# Side chains at the interface of a minibinder and a DUF2218 protein

The starting design was a helical minibinder of 68 residues, set against a DUF2218 domain-containing protein from Actinomycetes. All structures and outcomes described here were computed predictions, and none was measured in an experiment.

Target sequence: MTTVYGVIVTDRPERYAKQLAQHWAAKSTVTELEGGAVQIEMSPDAVTVLRPQPGELQVEASSAEFGDVVKRHLERFGTRDELALTWIGD

Starting binder sequence: SEQDEADFDKYSDLVAGLESGELTLSLAGLEAQYDALIKVFKNAEKENQKGFFRLAMRIQRFIRAARA

Here is the predicted structure of the unmutated complex.
Amino acid sequence: MTTVYGVIVTDRPERYAKQLAQHWAAKSTVTELEGGAVQIEMSPDAVTVLRPQPGELQVEASSAEFGDVVKRHLERFGTRDELALTWIGD
Amino acid sequence: SEQDEADFDKYSDLVAGLESGELTLSLAGLEAQYDALIKVFKNAEKENQKGFFRLAMRIQRFIRAARA
Repeated sequence: MTTVYGVIVTDRPERYAKQLAQHWAAKSTVTELEGGAVQIEMSPDAVTVLRPQPGELQVEASSAEFGDVVKRHLERFGTRDELALTWIGD
Repeated sequence: SEQDEADFDKYSDLVAGLESGELTLSLAGLEAQYDALIKVFKNAEKENQKGFFRLAMRIQRFIRAARA
């Protein structure tokens, strides 16, 4: 219901966006957007957009609950890089 | 809303000034503007929040550079 917005500071934003899209490819609909962004839809209520930008990955999620799922996956994928997703406005 | 439009114009101009080099703020000034913009983001109509989020991230990049 309420979109959440967050950011991960990383030198490898495209890598992590691709990694999450590949991880869920068999059970989601992945749509490539402009600027290298990707939308991953697990269900009508569980949608995320990952937007690579210089030095960061911008993350949107359709709810706080799904946002936490996205956060946990990205942080696990980037443990070596110490990825930390910060939700803006918390 | 009219407030969101005015706020968006204000912060778009601020960010453009920072990125062009026409405006330079101290770390404290950048942090004050970022904090103000986050309040605008939180109070904005939902359809306008993405725009404010993206402006906030552009300011945050200056903050990160200043802290480095």

The binder laid its third helix across the target's strands. From that helix, F53 rested on the target's Y5, G6, Q58 and I88, and M57 on the target's V7 and I88. From the second helix, F41 met the target's Y5 and I88, while K42 reached its loop residue G89.

Charged residues flanked this largely nonpolar centre. The binder's K50 formed a salt bridge with target E60, and its R61 and R64 both paired with target E56. Binder K50 and R54 also lay near the target's R51, a like charge, and binder K46 made a hydrogen bond to target T2.

Every swap below was made in the binder, and each variant was built on, and compared with, the best design so far.

## 1. Positions 53 and 54

The first variant combined F to W at position 53 with R to Y at position 54. F53 had sat against target Y5, G6, Q58 and I88, and R54 near target R51. The binder bearing these swaps was predicted to stick far worse than the starting design.

It could not be placed reliably on the target. Tryptophan may have been too bulky for the site, but the effects of the two swaps could not be separated.

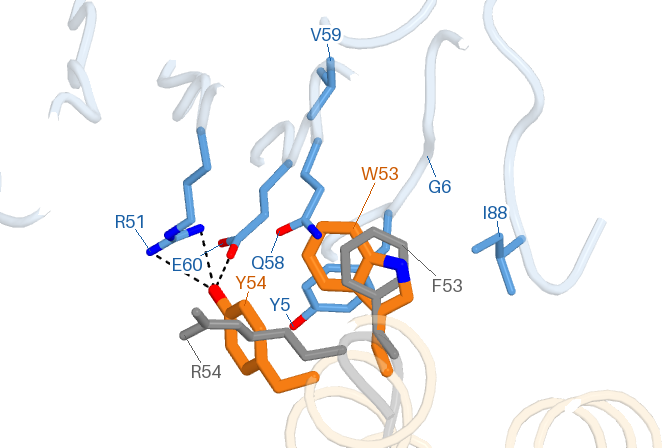
F to W at position 53 and R to Y at position 54, with old side chains gray, new ones orange, and target residues, including Y5, R51, Q58 and I88, blue. Throughout, dashed lines are the polar contacts of just the one model drawn; some don't hold up in repeat predictions, and the text doesn't count them.

## 2. Position 41

The swap was F to W at position 41, where the ring had touched target Y5 and I88. In the computation, it was predicted to weaken binding greatly.

No dependable bound arrangement emerged. The larger indole ring probably did not fit the space that phenylalanine had filled.

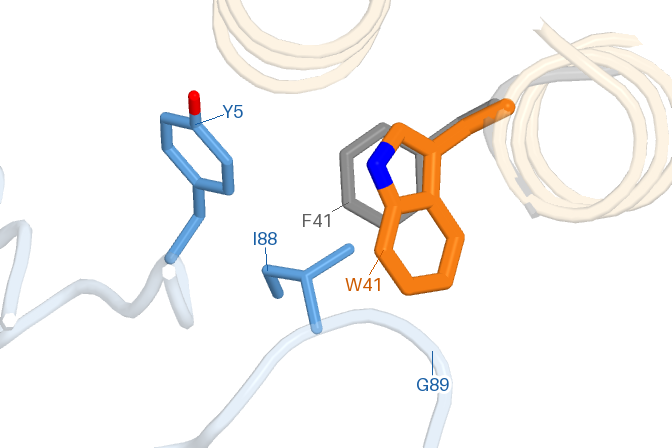
F to W at position 41, overlaid on the earlier design's pose, with target Y5, I88 and G89.

## 3. Positions 57 and 64

M to R at position 57 came with R to E at position 64. M57 had covered target V7 and I88, while R64 had leaned on target V9 and paired with target E56. According to the prediction, the swaps made the binder much worse at holding the target.

Its placement became uncertain. Either swap could have been responsible, since one brought a charge to a nonpolar patch and the other set an acid opposite an acid.

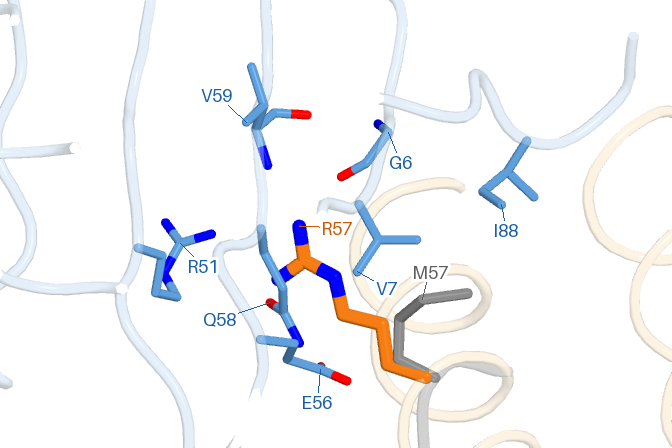
M to R at position 57, overlaid on the earlier design's pose, near target V7, E56, Q58 and I88.

## 4. Positions 42 and 57

This variant carried K to Y at position 42, which had touched target G89, and M to W at position 57, which had touched target V7 and I88. The resulting binder was expected to stick far less well than the starting design.

There was no trustworthy complex to inspect. Rigid aromatic rings may have fitted poorly where flexible chains had been, though neither swap was tested alone.

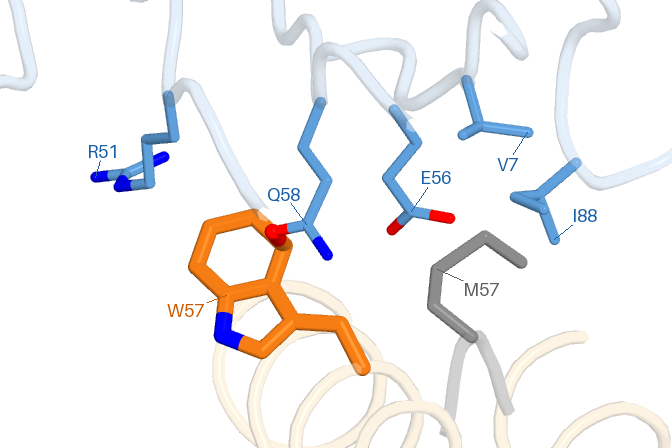
M to W at position 57, with target V7, R51, E56, Q58 and I88.

## 5. Position 50

The swap was K to R at position 50. The lysine had lain against target Y5 and bridged to target E60, close to target R51. The change was predicted to strengthen binding, and this variant became the best design so far.

R50 kept those relationships and also packed against target E60. Elsewhere, binder Q49 settled on target Y5, and binder K46 now hydrogen-bonded to the backbone of target M1. Arginine's broad, flat guanidinium group probably suited a site offering both a ring and a carboxylate.

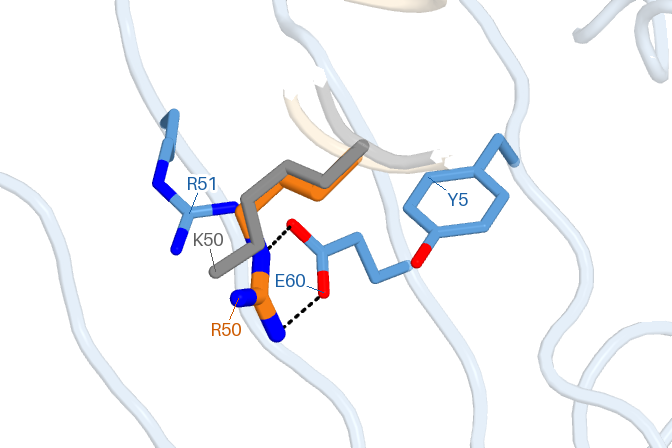
K to R at position 50, with target Y5, R51 and E60.

## 6. Position 53

With R50 carried forward, the next swap was F to L at position 53, replacing the ring that lay on target Y5, G6, Q58 and I88. By the prediction, leucine left the binder far worse at holding the target.

No reliable binding geometry was found. Glycine has no side chain, so target G6 likely offered a flat floor that a ring covered better than a branched chain could.

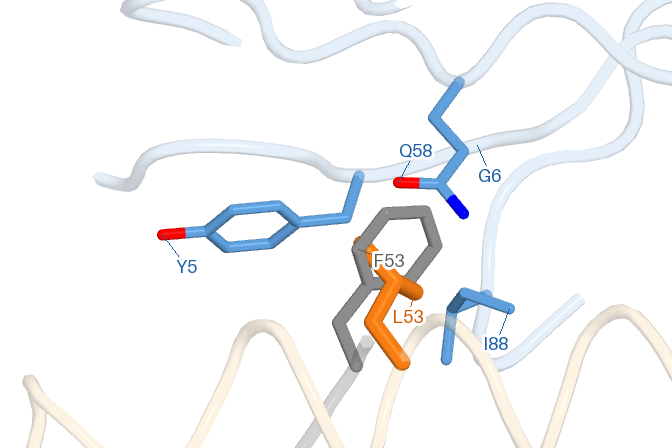
F to L at position 53, with target Y5, G6, Q58 and I88.

## 7. Positions 57 and 60

M to A at position 57 was paired with Q to L at position 60, both in the third helix. M57 by then contacted target V7, Q58 and I88, whereas Q60 only grazed target V7. The binder bearing both was predicted to stick worse than the best design so far.

A57 scarcely reached target V7, E56 and Q58, and L60 just brushed target I88. Binder F53 gained contact with target V7, but that apparently did not make up for the lost methionine packing.

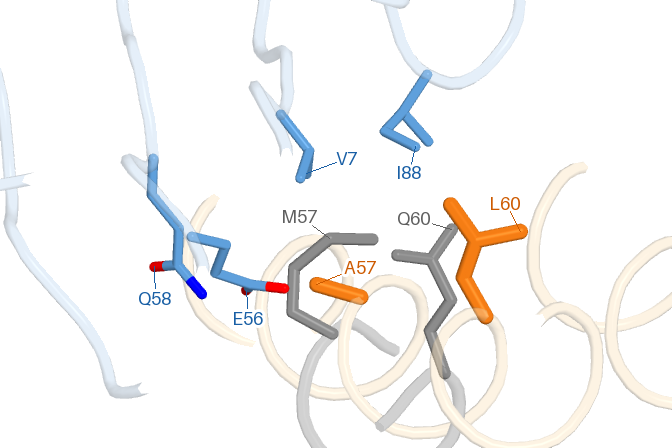
M to A at position 57 and Q to L at position 60, with target V7, E56, Q58 and I88.

## 8. Position 53

F to I at position 53 put another aliphatic residue in place of the ring over target Y5, G6, Q58 and I88. The computation predicted much weaker binding.

The binder had no well-defined position. Isoleucine is hydrophobic but branches close to the backbone, which suggested that shape mattered here as well as nonpolar character.

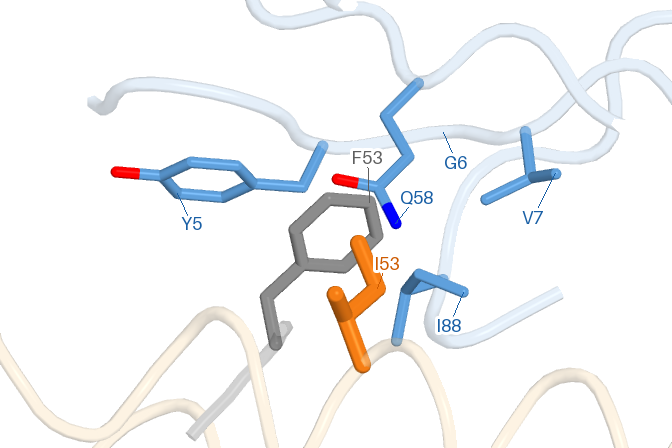
F to I at position 53, with target Y5, G6, V7, Q58 and I88.

## 9. Position 61

The swap was R to L at position 61, where arginine had formed a salt bridge with target E56. According to the prediction, it made the binder far worse at holding the target.

L61 made only glancing contact with target P54. The missing salt bridge was the likely cause, implying that binder R64 alone was not enough at this acidic site.

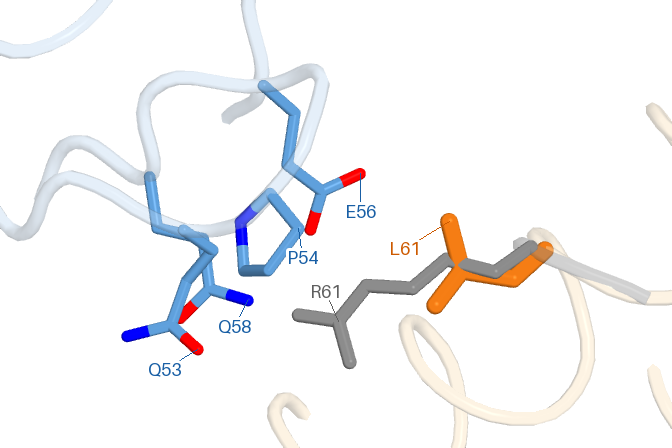
R to L at position 61, with target Q53, P54, E56 and Q58.

## 10. Position 53

F to S at position 53 placed a small polar residue where the ring had met target Y5, G6, Q58 and I88. With serine, the binder was expected to stick far worse than the best design so far.

The complex could not be modelled with confidence. Serine presumably left the central patch uncovered.

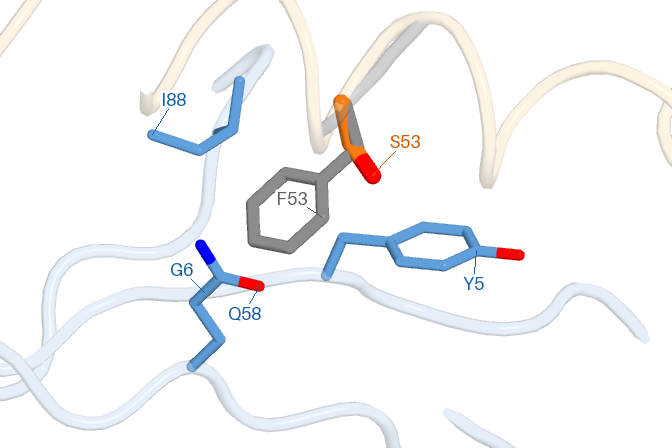
F to S at position 53, overlaid on the earlier design's pose, with target Y5, G6, Q58 and I88.

## 11. Positions 35 and 57

This variant joined D to K at position 35 with M to V at position 57. D35, in the second helix, had no lasting target contact, while M57 lay on target V7, Q58 and I88. Together the swaps were predicted to weaken binding.

K35 also stayed clear of the target, and V57 only skimmed target E56 and Q58. Like alanine, valine seemed too short to do methionine's job, although an effect from position 35 could not be excluded.

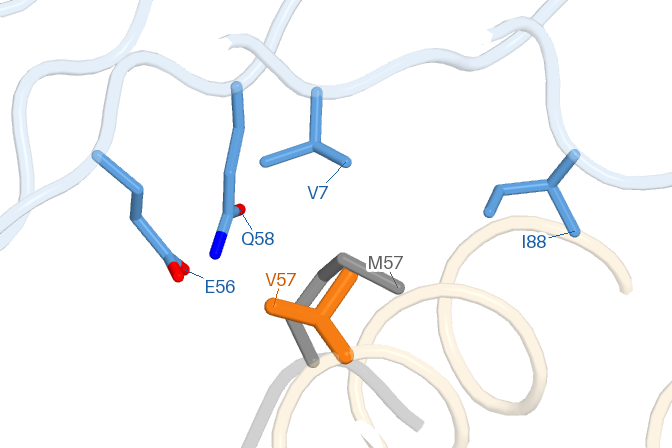
M to V at position 57, with target V7, E56, Q58 and I88.

## 12. Positions 53 and 64

F to W at position 53 was combined with R to E at position 64. F53 had covered the patch around target G6, and R64 had engaged target V9 and E56. In the prediction, the pair left the binder much less able to hold the target.

No credible placement resulted. Crowding at the centre and repulsion from target E56 were both plausible, but neither swap was ever tried alone.

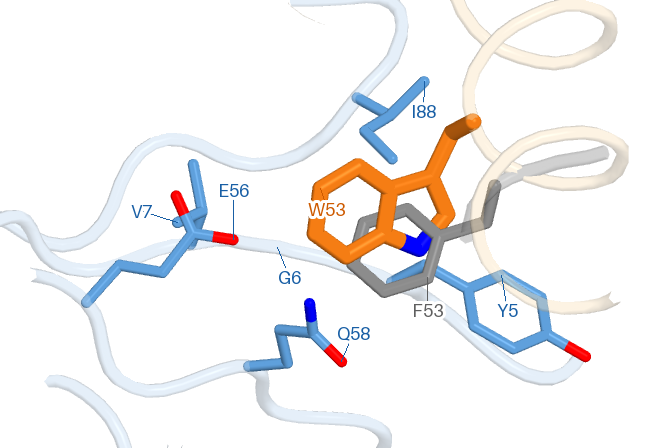
F to W at position 53, with target Y5, G6, V7, E56, Q58 and I88.

## 13. Position 64

The single swap R to N at position 64 replaced the side chain that rested on target V9 and paired with target E56. This binder was predicted to stick far worse than the best design so far.

N64 kept no consistent contact with the target. Short and neutral, it probably lacked both the reach for the valine and the charge for the glutamate.

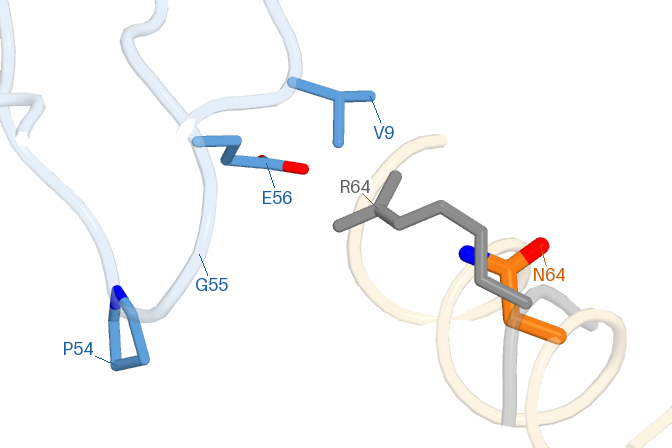
R to N at position 64, with target V9, P54, G55 and E56.

## 14. Positions 50 and 53

R to Y at position 50 came with F to T at position 53. R50 had touched target Y5 and E60, and F53 target Y5, G6, Q58 and I88. The computed effect was a large weakening of binding.

The bound arrangement was unresolved. The variant gave up both a salt-bridging charge and the central ring, and either loss may have contributed.

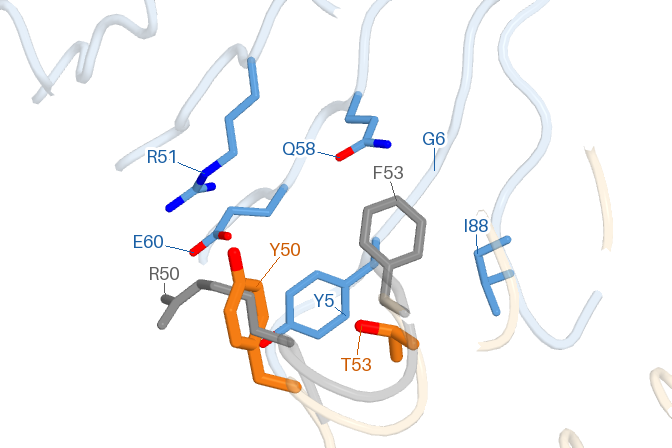
R to Y at position 50 and F to T at position 53, with target Y5, G6, R51, Q58, E60 and I88.

## 15. Position 46

The swap was K to Y at position 46, early in the third helix, where lysine had hydrogen-bonded to the backbone of target M1. According to the prediction, it made the binder worse at holding the target.

Y46 found no regular partner on the target. It seemed to have surrendered the hydrogen bond while offering nothing in return.

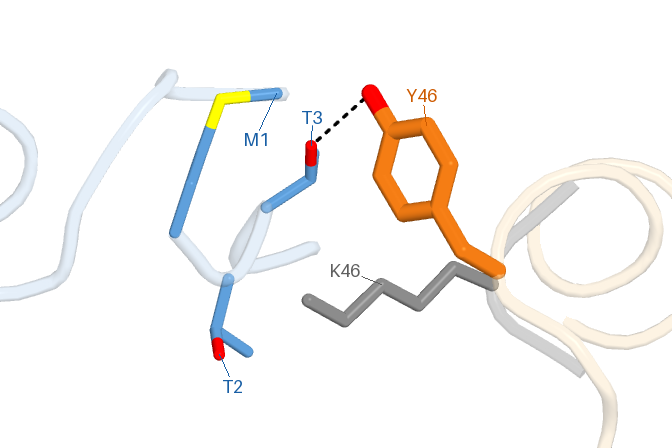
K to Y at position 46, with target M1, T2 and T3.

## 16. Position 54

R to Q at position 54 changed the arginine that sat near target R51. The binder bearing glutamine was predicted to stick better than the best design so far, and took its place.

Q54 lightly touched target R51 and Q58, and binder R50 now packed against target R51. Removing a positive charge probably eased local repulsion and let those two arginines lie together.

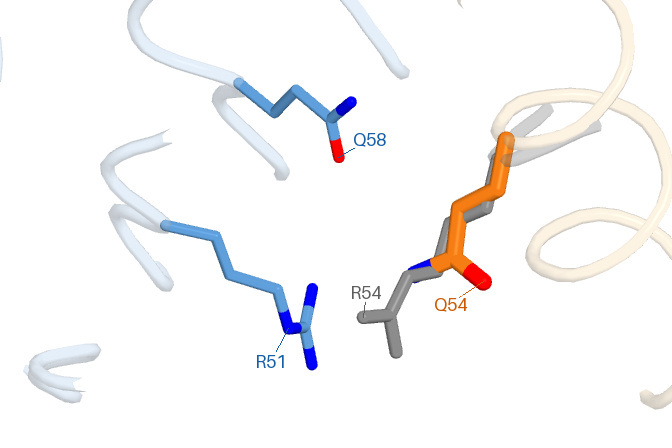
R to Q at position 54, with target R51 and Q58.

## 17. Positions 39 and 46

On the design carrying R50 and Q54, K to E at position 39 was combined with K to P at position 46. K39, in the second helix, had no persistent target contact, and K46 had bonded to the backbone of target M1. The pair was predicted to strengthen binding, and both swaps were carried forward.

E39 remained off the interface, while P46 lost the hydrogen bond and only brushed target Y5, so the contacts did not explain the gain. Proline can suit the start of a helix, and glutamate may have improved the charge balance, but neither could be credited individually.

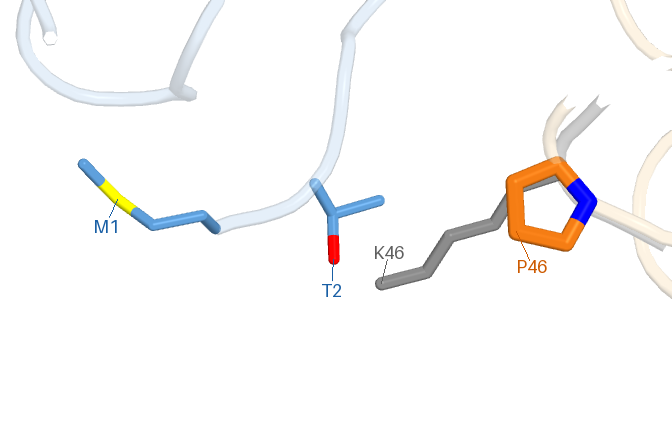
K to P at position 46, with target M1 and T2.

## 18. Position 54

The swap was Q to H at position 54, where glutamine had grazed target R51 and Q58. By the prediction, histidine made the binder far worse at holding the target.

H54 made the same faint contacts, but binder R50 no longer packed against target R51. The stiffer ring may have disturbed that arrangement, though this hardly accounted for so large a drop.

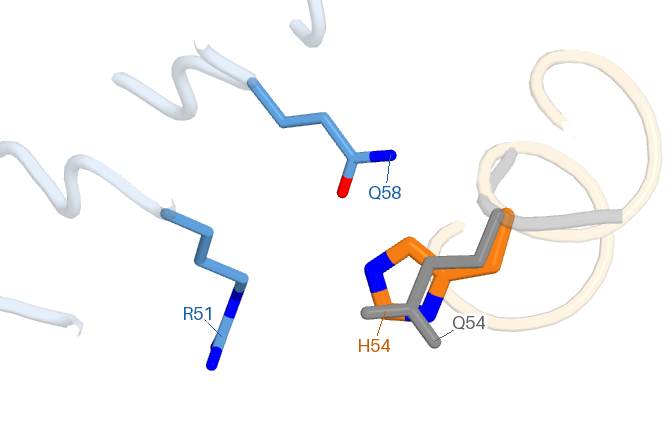
Q to H at position 54, with target R51 and Q58.

## 19. Position 42

K to D at position 42 changed the residue resting on target G89. The binder bearing aspartate was expected to stick far worse than the best design so far.

D42 kept that contact and hydrogen-bonded to the backbone of target D90, and binder F41 also reached target G89. However, the new carboxylate lay near that of target D90, and their repulsion likely outweighed the added contacts.

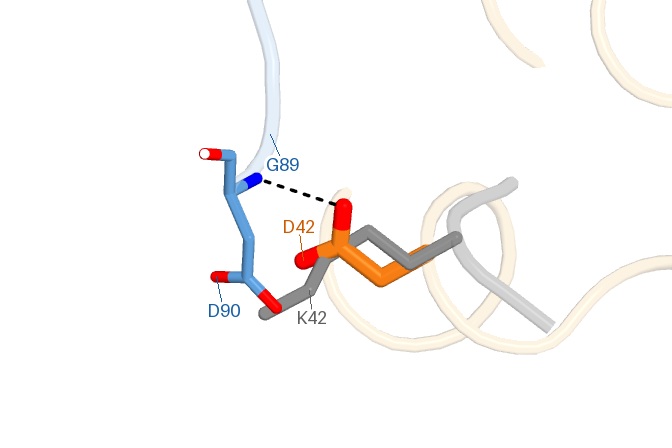
K to D at position 42, with target G89 and D90.

## The best design and what this target wants

Variant 17 was the best overall, with a confidently modelled interface and far better predicted binding than the start. It carried K to E at position 39, K to P at position 46, K to R at position 50 and R to Q at position 54.

Final binder sequence: SEQDEADFDKYSDLVAGLESGELTLSLAGLEAQYDALIEVFKNAEPENQRGFFQLAMRIQRFIRAARA

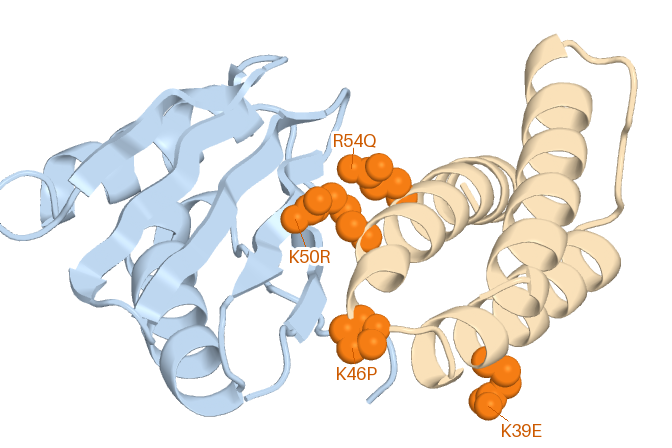
The whole final complex, with the target pale blue, the binder pale orange and the side chains that differ from the start as orange spheres.

The predictions favored a closely fitted nonpolar centre over the target's Y5, G6, V7 and I88, made of phenylalanine at binder positions 41 and 53 and a long, flexible methionine at 57. Every variant that put a larger or smaller residue at one of these positions fared worse.

Around that centre, they favored arginine at binder position 50, facing target Y5 and E60, and at 61 and 64, facing target E56. Position 54, beside target R51, did best with neutral, flexible glutamine, and position 42 with lysine. Proline at 46 and glutamate at 39 were supported only as a pair.

The predictions argued against giving up the salt bridges, against tyrosine at 46 or histidine at 54, and against matching the target's local charge with arginine at 54 or aspartate at 42.